# Fitting a nanobody to the strands and helices of DUF4258

A tyrosine, with its broad ring and polar tip, stands out on one strand of a bacterial DUF4258 domain-containing protein. The site it belongs to mixes valine-rich strands with histidines and positively charged side chains on helices and loops. This protein is our target, and the binder is a nanobody.

Target sequence: MRFHYSKHLHEELDRRKISRKLLEQVLQGPEQKVPEVDNVTCYQSQVEIEGKPCLLRVMVNETVDPPVVVTVYRTSKISKYWRVP

Starting nanobody: QLQLVESGGGLVQPGGSLRLSCEASGSTFADNDMAWYRQAPGKQRELVAWIFPDGDPVYADSVKGRFTISRDNAKNTVYLQMNSLRPEDTAIYYCAAVLVEDDEFVFHWGKGTPVTVSS

Here is the predicted structure of the unmutated complex.
């Protein structure tokens, strides 16, 4: 699946020290897709960055083609966002 | 505290044109993704057009070729040029700014500007 990335997103990846490879792994196979507000869906996976577990959250607008990657960030607050079946 | 004020809406005949403006006051407009959404009576609010900080635009299929989003970062303003308007474009049009703040994904919304397309 192809995604539209902005130049701004690349700068955010660098600033947040998130590898492009990890972003693309989550985009191609997210462990969870969680609805957010206003046409945004969060693709999220539990990952390890620098030896520490965290949640990578990727905000995607799927209502356009190709889908737009709005932003990406990581958080240690896994239980806050992780959906339990 | 980012504030967004839309203008330029009104009544127009089918086939007509309107240009919407959204002026942002407050901080770092140039760093924000900006968008136009619309909400017709009885429907959910839907994306119309999205524009990244560098001016790269994305459009909903229903408006491609008819609407153009643009931004002027020096004026903290985003625009929506609407051409070849149809009755189904009738809606309240909302300007939105998009941020990530402290692990939160956040939309900031304007008050909306109504657009009516009728014969």
């Amino acid at each position: 699946m192809r995604f539209h990335y902005s130049k701004h997103l690349h700068e955010e990846l660098d600033r947040r020290k998130i590898s492009r490879k990890l972003l693309e792994q989550v985009l191609q196979g997210p462990e969870q897709k969680v609805p957010e507000v206003d046409n945004v869906t969060c693709y999220q996976s539990q990952v390890e960055i620098e030896g520490k577990p965290c949640l990578l959250r990727v905000m995607v607008n799927e209502t356009v083609d190709p889908p737009v990657v709005v932003t990406v960030y990581r958080t240690s607050k896994i239980s806050k966002y992780w959906r339990v079946p | 505290q980012l504030q967004l004020v839309e203008s330029g809406g009104g009544l127009v005949q089918p086939g007509g044109s309107l240009r919407l403006s959204c002026e942002a006051s407050g901080s770092t407009f140039a760093d924000n993704d900006m968008a136009w959404y619309r909400q017709a009576p009885g429907k959910q609010r839907e994306l119309v057009a999205w524009i990244f900080p560098d001016g790269d635009p994305v459009y909903a299929d229903s408006v491609k070729g008819r609407f153009t989003i643009s931004r002027d970062n020096a004026k903290n303003t985003v625009y929506l040029q609407m051409n070849s308007l149809r009755p189904e474009d009738t809606a309240i049009y909302y300007c939105a700014a998009v941020l990530v703040e402290d692990d939160e994904f956040v939309f900031h919304w304007g008050k909306g500007t109504p657009v009516t397309v009728s014969s």

All structures here, and every rise or fall in binding, are computed predictions that no measurement has confirmed. Residues are numbered sequentially along each chain, without an antibody numbering scheme.

Each round edits the working design, meaning the best design so far, within its three binding loops: CDR1, CDR2 and CDR3. The starting nanobody has no reliable modelled position on the target.

## The CDR2 and CDR3 side chains

Q: In round 1, what does W50->K + D56->S do in the binder's CDR2?

A: Predicted affinity is lower, so the edits are dropped. Together they remove a large aromatic ring and make the loop more positive. Neither version sits reliably on the target, so contacts cannot explain the loss.

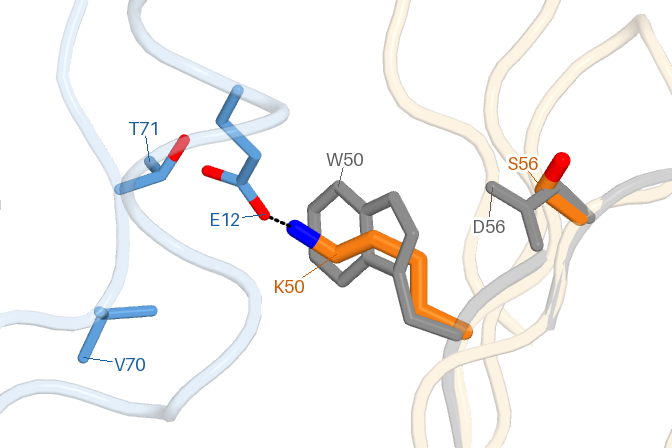
W50->K + D56->S near target E12, V70 and T71, with the old binder laid onto the new pose, old side chains in gray, new ones in orange and target residues in blue. Only one of the repeated predictions is pictured each time, with dashes for its possible hydrogen bonds; the description keeps to bonds found in a majority of the models.

Q: Round 2 tries V58->W + E104->Y. How do two extra aromatics fare?

A: They are expected to reduce affinity and are not kept. A small CDR2 side chain becomes bulky and CDR3 loses an acid, but the placement remains uncertain and neither edit can be singled out.

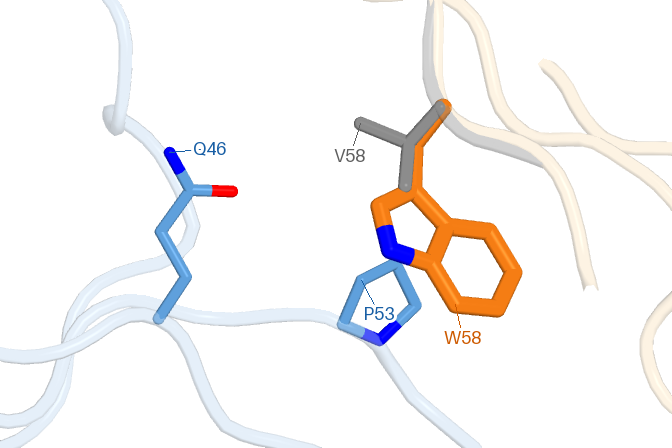
V58->W near target Q46 and P53, with the old binder laid onto the new pose.

Q: What comes of D54->L + D56->S in round 3?

A: Predicted affinity falls, and the working design stays. CDR2 exchanges two negative charges for a hydrophobic side chain and a small polar one. An acid may be useful here, though there is no dependable pose to show why.

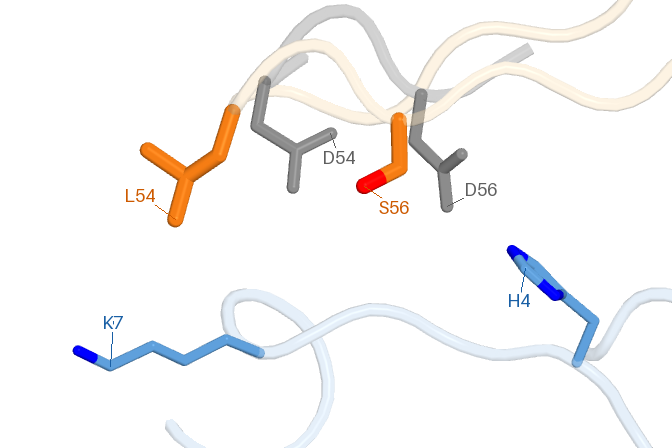
D54->L + D56->S beside target H4 and K7.

Q: Round 4 reverses a CDR3 charge with D103->R. What follows?

A: This edit is expected to reduce affinity and is discarded. Arginine may be a poor match for a site rich in lysine and arginine, an inference from chemistry alone because the contacts are unresolved.

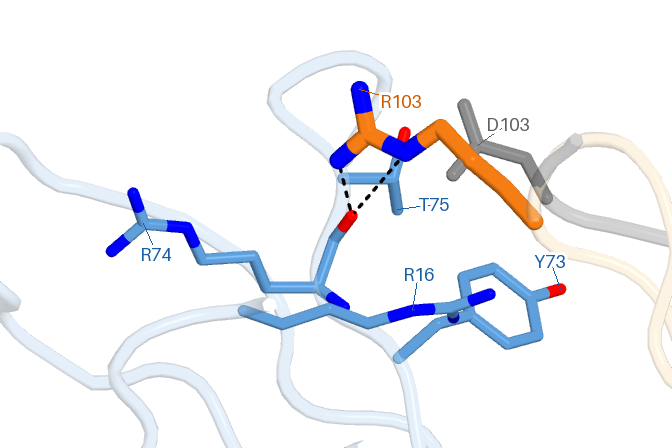
D103->R near target R16, Y73, R74 and T75, with the old binder laid onto the new pose.

Q: How does F105->D, also in CDR3, play out in round 5?

A: Predicted affinity is lower, so F105 stays. The binder still has no settled position, but the result suggests that a small acid cannot stand in for this hydrophobic ring.

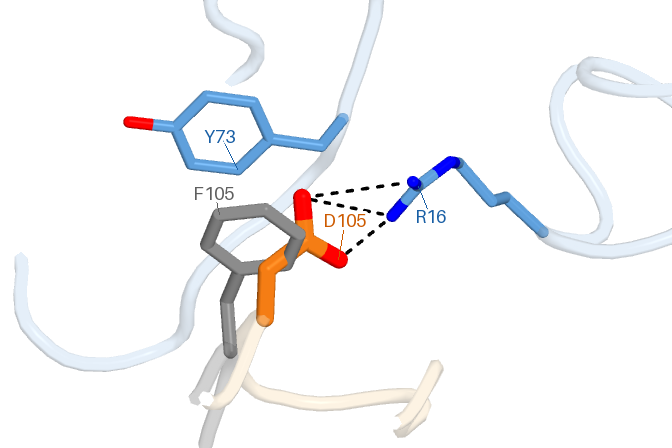
F105->D near target R16 and Y73, with the old binder laid onto the new pose.

Q: And F107->M, further along CDR3, in round 6?

A: Predicted affinity is about the same, and the edit is not adopted. Methionine keeps the hydrophobic character without the ring. With neither design placed reliably, this is only weak evidence that the position is tolerant.

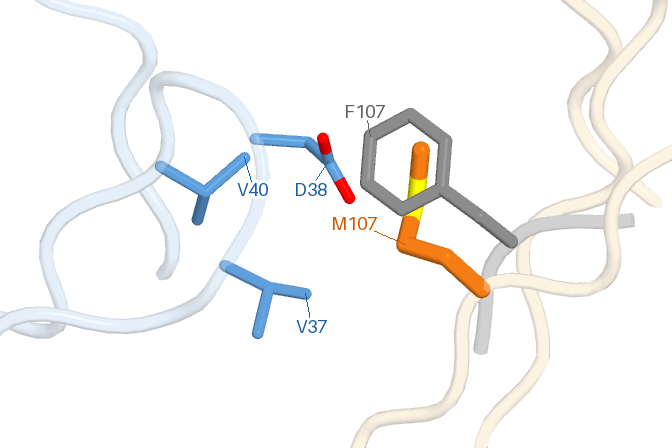
F107->M beside target V37, D38 and V40.

Q: Round 7 makes the single CDR2 edit D56->L. Does that charge matter?

A: Expected affinity hardly moves, so D56 remains. The pose is still uncertain, but this acid seems dispensable here. The losses in rounds 1 and 3 may therefore come from the accompanying edits, or from serine itself.

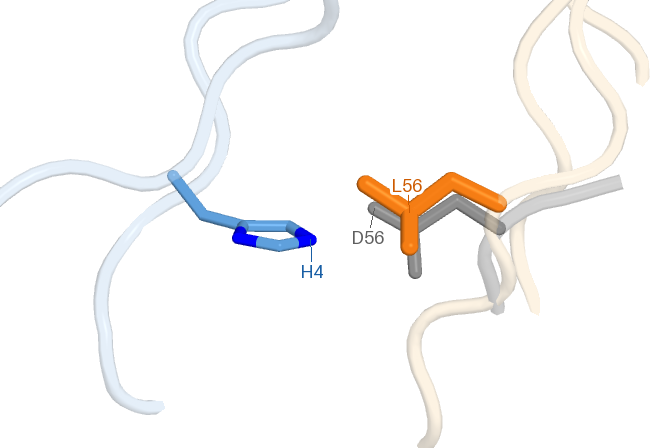
D56->L beside target H4.

Q: What is the effect of F52->V + V100->Y in round 8?

A: The pair is expected to reduce affinity and is set aside. CDR2 loses a ring while CDR3 gains one, and no trustworthy contacts reveal which change is responsible.

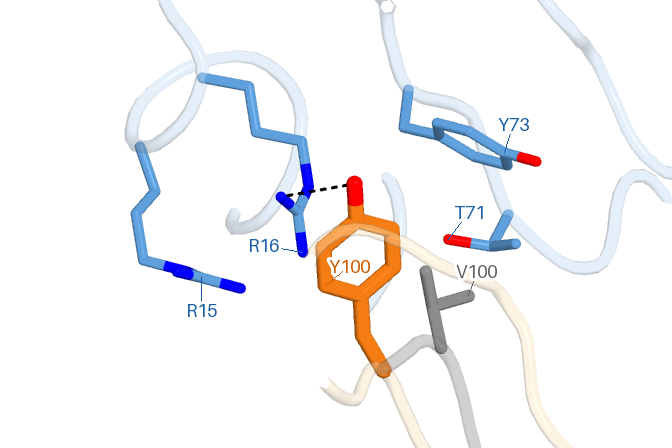
V100->Y among target R15, R16, T71 and Y73.

Q: Round 9 replaces two CDR2 aromatics through W50->I + F52->I. What happens?

A: Predicted affinity is essentially unchanged, and the working design stands. Isoleucine keeps both positions hydrophobic with less bulk. That may be enough in a poorly placed binder, but it says little about a well-defined interface.

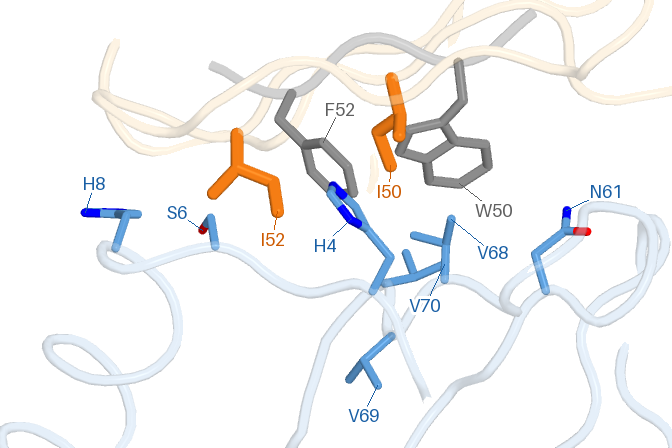
W50->I + F52->I near target H4, S6, H8, N61, V68 and V70.

Q: How does CDR3 respond to V98->Y + E104->D in round 10?

A: No real change in affinity is predicted, and neither edit is retained. One enlarges a side chain, while the other shortens an acid and preserves its charge. The binder's position remains unresolved.

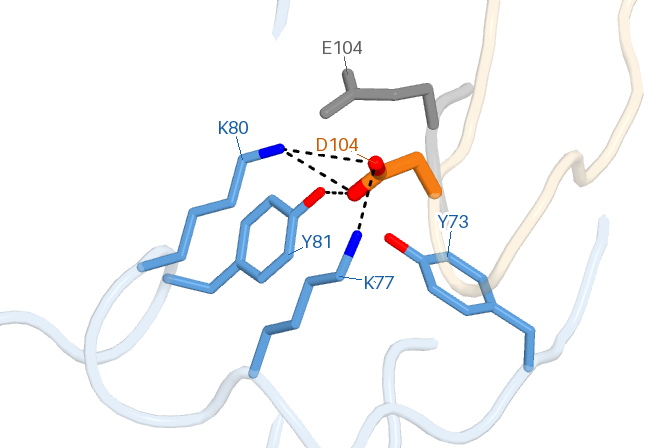
E104->D beside target Y73, K77, K80 and Y81.

Q: What about V58->L + E104->V, spanning CDR2 and CDR3, in round 11?

A: Predicted affinity drops, and both edits are left behind. As in round 2, losing the acid at 104 accompanies a loss. Both rounds also enlarge residue 58 and lack a reliable pose, so the cause stays open.

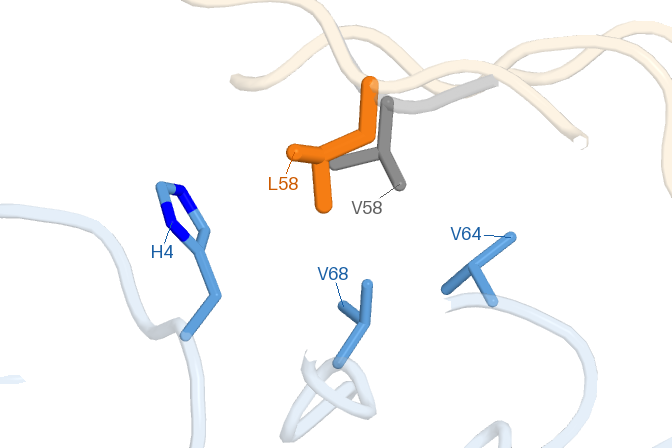
V58->L beside target H4, V64 and V68.

Q: Round 12 puts D103->L + F105->M into CDR3. Where does that lead?

A: To lower predicted affinity, so the starting sequence remains the working design. The pair removes the acid and the ring replaced separately in rounds 4 and 5. Either loss could matter, and there are no dependable contacts to decide.

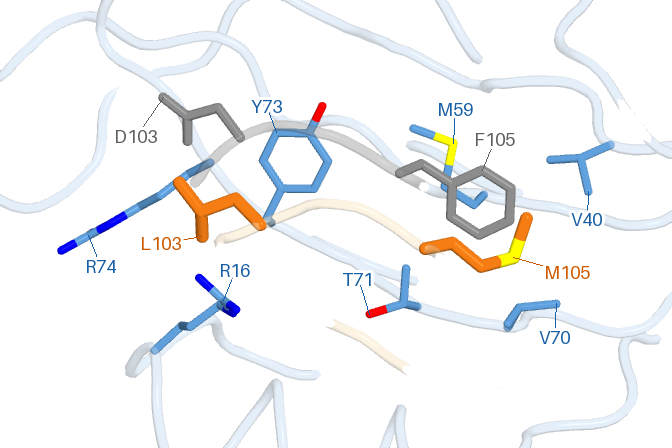
D103->L + F105->M near target R16, V40, M59, T71, Y73 and R74.

## CDR1, CDR3 and the target around H8 and T75

Q: In round 13, what does D31->H + D103->E bring?

A: The pair is expected to enhance affinity, and it enters the working design. The binder now has a pose clear enough to read. In CDR3, E103 hydrogen-bonds to target T75 and S76, including the backbone of S76, and rests against T75. In CDR1, H31 only grazes target H8.

Glutamate keeps the negative charge and reaches one carbon further, which may suit the hydrogen-bond donors where the target's strand turns into a loop. Still, the edits arrive together, and removing the acid at 31 could matter even though histidine makes little contact.

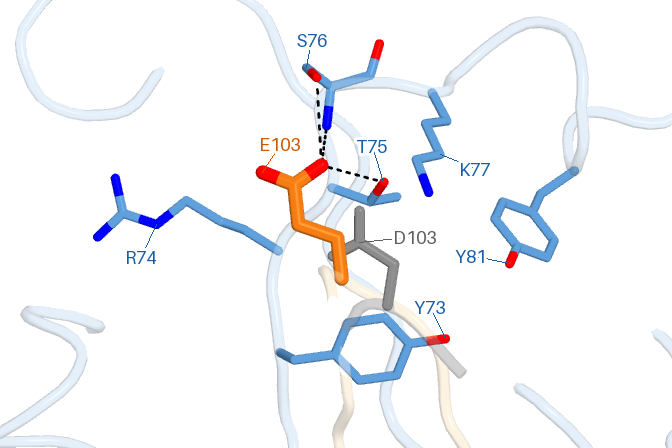
D103->E beside target Y73, R74, T75, S76, K77 and Y81.

Q: Round 14 changes CDR1 alone, with D33->P. What does proline do here?

A: Predicted affinity is much higher, and the edit is carried forward. Binder D33 brushes target H8 and V70, while P33 brushes only V70, so its own contacts do not explain the gain.

The new contacts appear in CDR2. Binder F52 settles against target V70, binder D54 hydrogen-bonds to the backbone of target K7, and binder D56 meets target S6. Proline restricts the backbone and removes a charge next to a hydrophobic valine. Either effect could plausibly help the neighbouring loop seat itself.

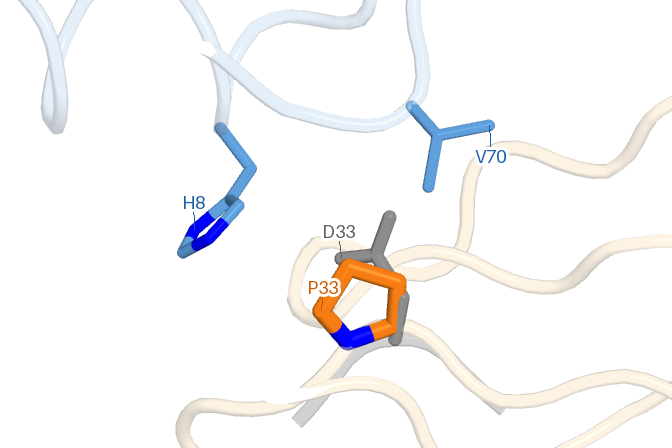
D33->P beside target H8 and V70.

## The strand face and the neighbouring helix

Q: How does W50->Y + D54->E in CDR2 fare in round 15?

A: It is expected to enhance affinity, and both edits join the working design. Binder W50 lies against target V70. Y50 keeps that contact, extends to target V68 and N61, and hydrogen-bonds to N61. Tyrosine seems suited to this boundary, offering a ring to the valines and a hydroxyl to the asparagine.

Binder E54 preserves the hydrogen bonds that D54 makes to the backbone of target K7 and H8, and its packing spreads from K7 to include H8. Binder P33 and F52 also close onto H8, while binder D56 loses its contact with target S6. The gain may reflect a snugger fit on both strand and helix, and neither edit can claim it alone.

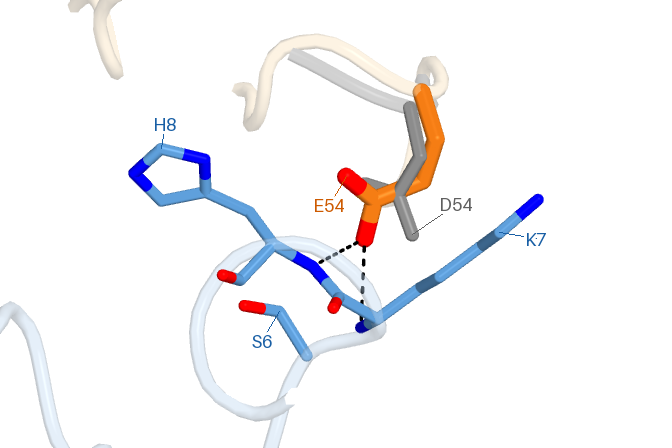
D54->E beside target S6, K7 and H8.

Q: Round 16 pairs a CDR2 edit with a CDR3 edit, F52->L + F105->P. What is the result?

A: Predicted affinity is far lower, and the edits are rejected. In the working design, F52 covers target S6, H8, V68 and V70. Binder F105 nestles against target V40, M59, T71 and Y73, and its backbone hydrogen-bonds to Y73. After the edits, the binder can no longer be placed reliably.

Leucine lacks the flat face of phenylalanine, while proline removes both the aromatic ring and the backbone's hydrogen-bond donor. Two packing patches are probably disturbed at once, though their shares of the loss are unknown.

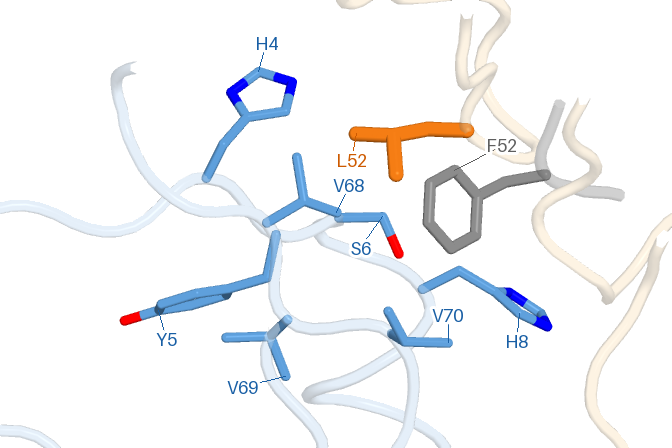
F52->L near target H4, S6, H8, V68 and V70.

## CDR3 and the target's lysines

Q: What does D102->P + E103->D do to CDR3 in round 17?

A: Predicted affinity stays about level, so the working design is retained. The backbone of binder D102 hydrogen-bonds to target K77, whereas P102 has no lasting target contact. At 103, aspartate keeps the hydrogen bond and packing with target T75 but gives up the bonds to S76. In exchange, it lies against target K77, forms a salt bridge with it, and uses its own backbone to hydrogen-bond to target Y81.

Elsewhere, binder V100 gains contact with target T71, and binder E104 loses its salt bridge to target K80. These changes appear to cancel, suggesting that either acid can serve at 103 in a suitable loop.

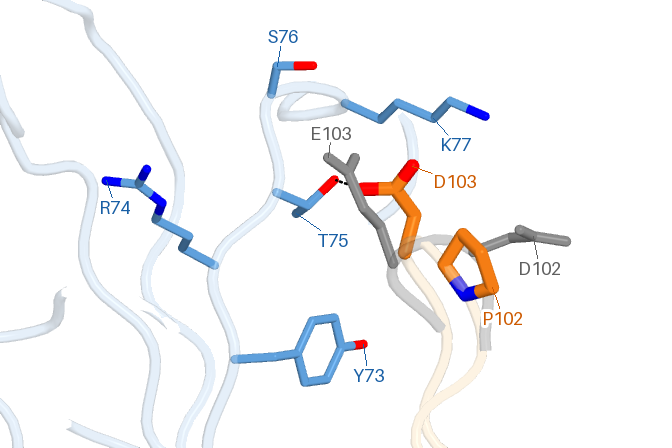
D102->P + E103->D beside target Y73, R74, T75, S76 and K77.

## The whole interface

The best design overall comes from round 15. It carries D31->H + D33->P + W50->Y + D54->E + D103->E, with a confidently modelled interface and far higher predicted affinity than the start.

Final nanobody: QLQLVESGGGLVQPGGSLRLSCEASGSTFAHNPMAWYRQAPGKQRELVAYIFPEGDPVYADSVKGRFTISRDNAKNTVYLQMNSLRPEDTAIYYCAAVLVEDEEFVFHWGKGTPVTVSS

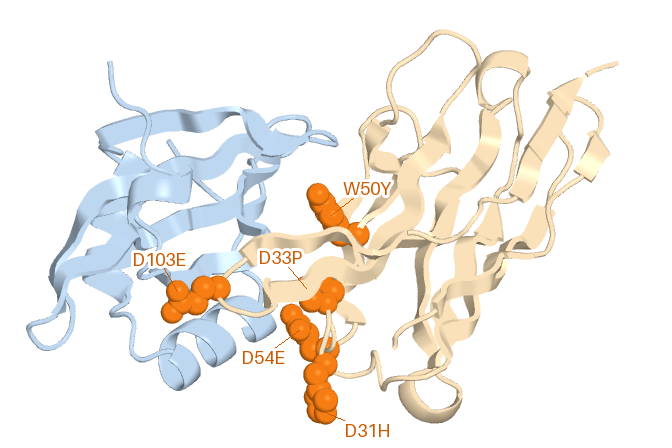
The final complex, with the target in pale blue, the binder in pale orange and side chains that differ from the start as orange spheres.

The predictions favor hydrophobic cover for the target's strands. Binder Y50 and F52 lie over target V68 and V70, with Y50 adding a hydrogen bond to N61, while binder F105 covers the patch around target M59 and Y73. Binder V58, V98, V100 and F107 extend the packing. The unedited framework also takes part: Y37, R45 and W109 gather around target D38, with R45 forming a salt bridge.

At the edges, the predictions favor acids that can reach polar partners. Binder E54 meets the backbone of target K7 and H8, binder E103 bonds to target T75 and S76, and binder E104 pairs with target K77 and K80. At binder position 33, beside target H8, they strongly prefer proline to aspartate, the only gain traced to a single edit.

They argue against arginine at 103, aspartate at 105, and replacing F52 and F105 together with leucine and proline. Removing the acid at 54 or 104 also looks unwise, though that evidence comes only from paired edits. The favored binder has aromatic rings over the strands, proline beside the helix, and acids along the polar rim.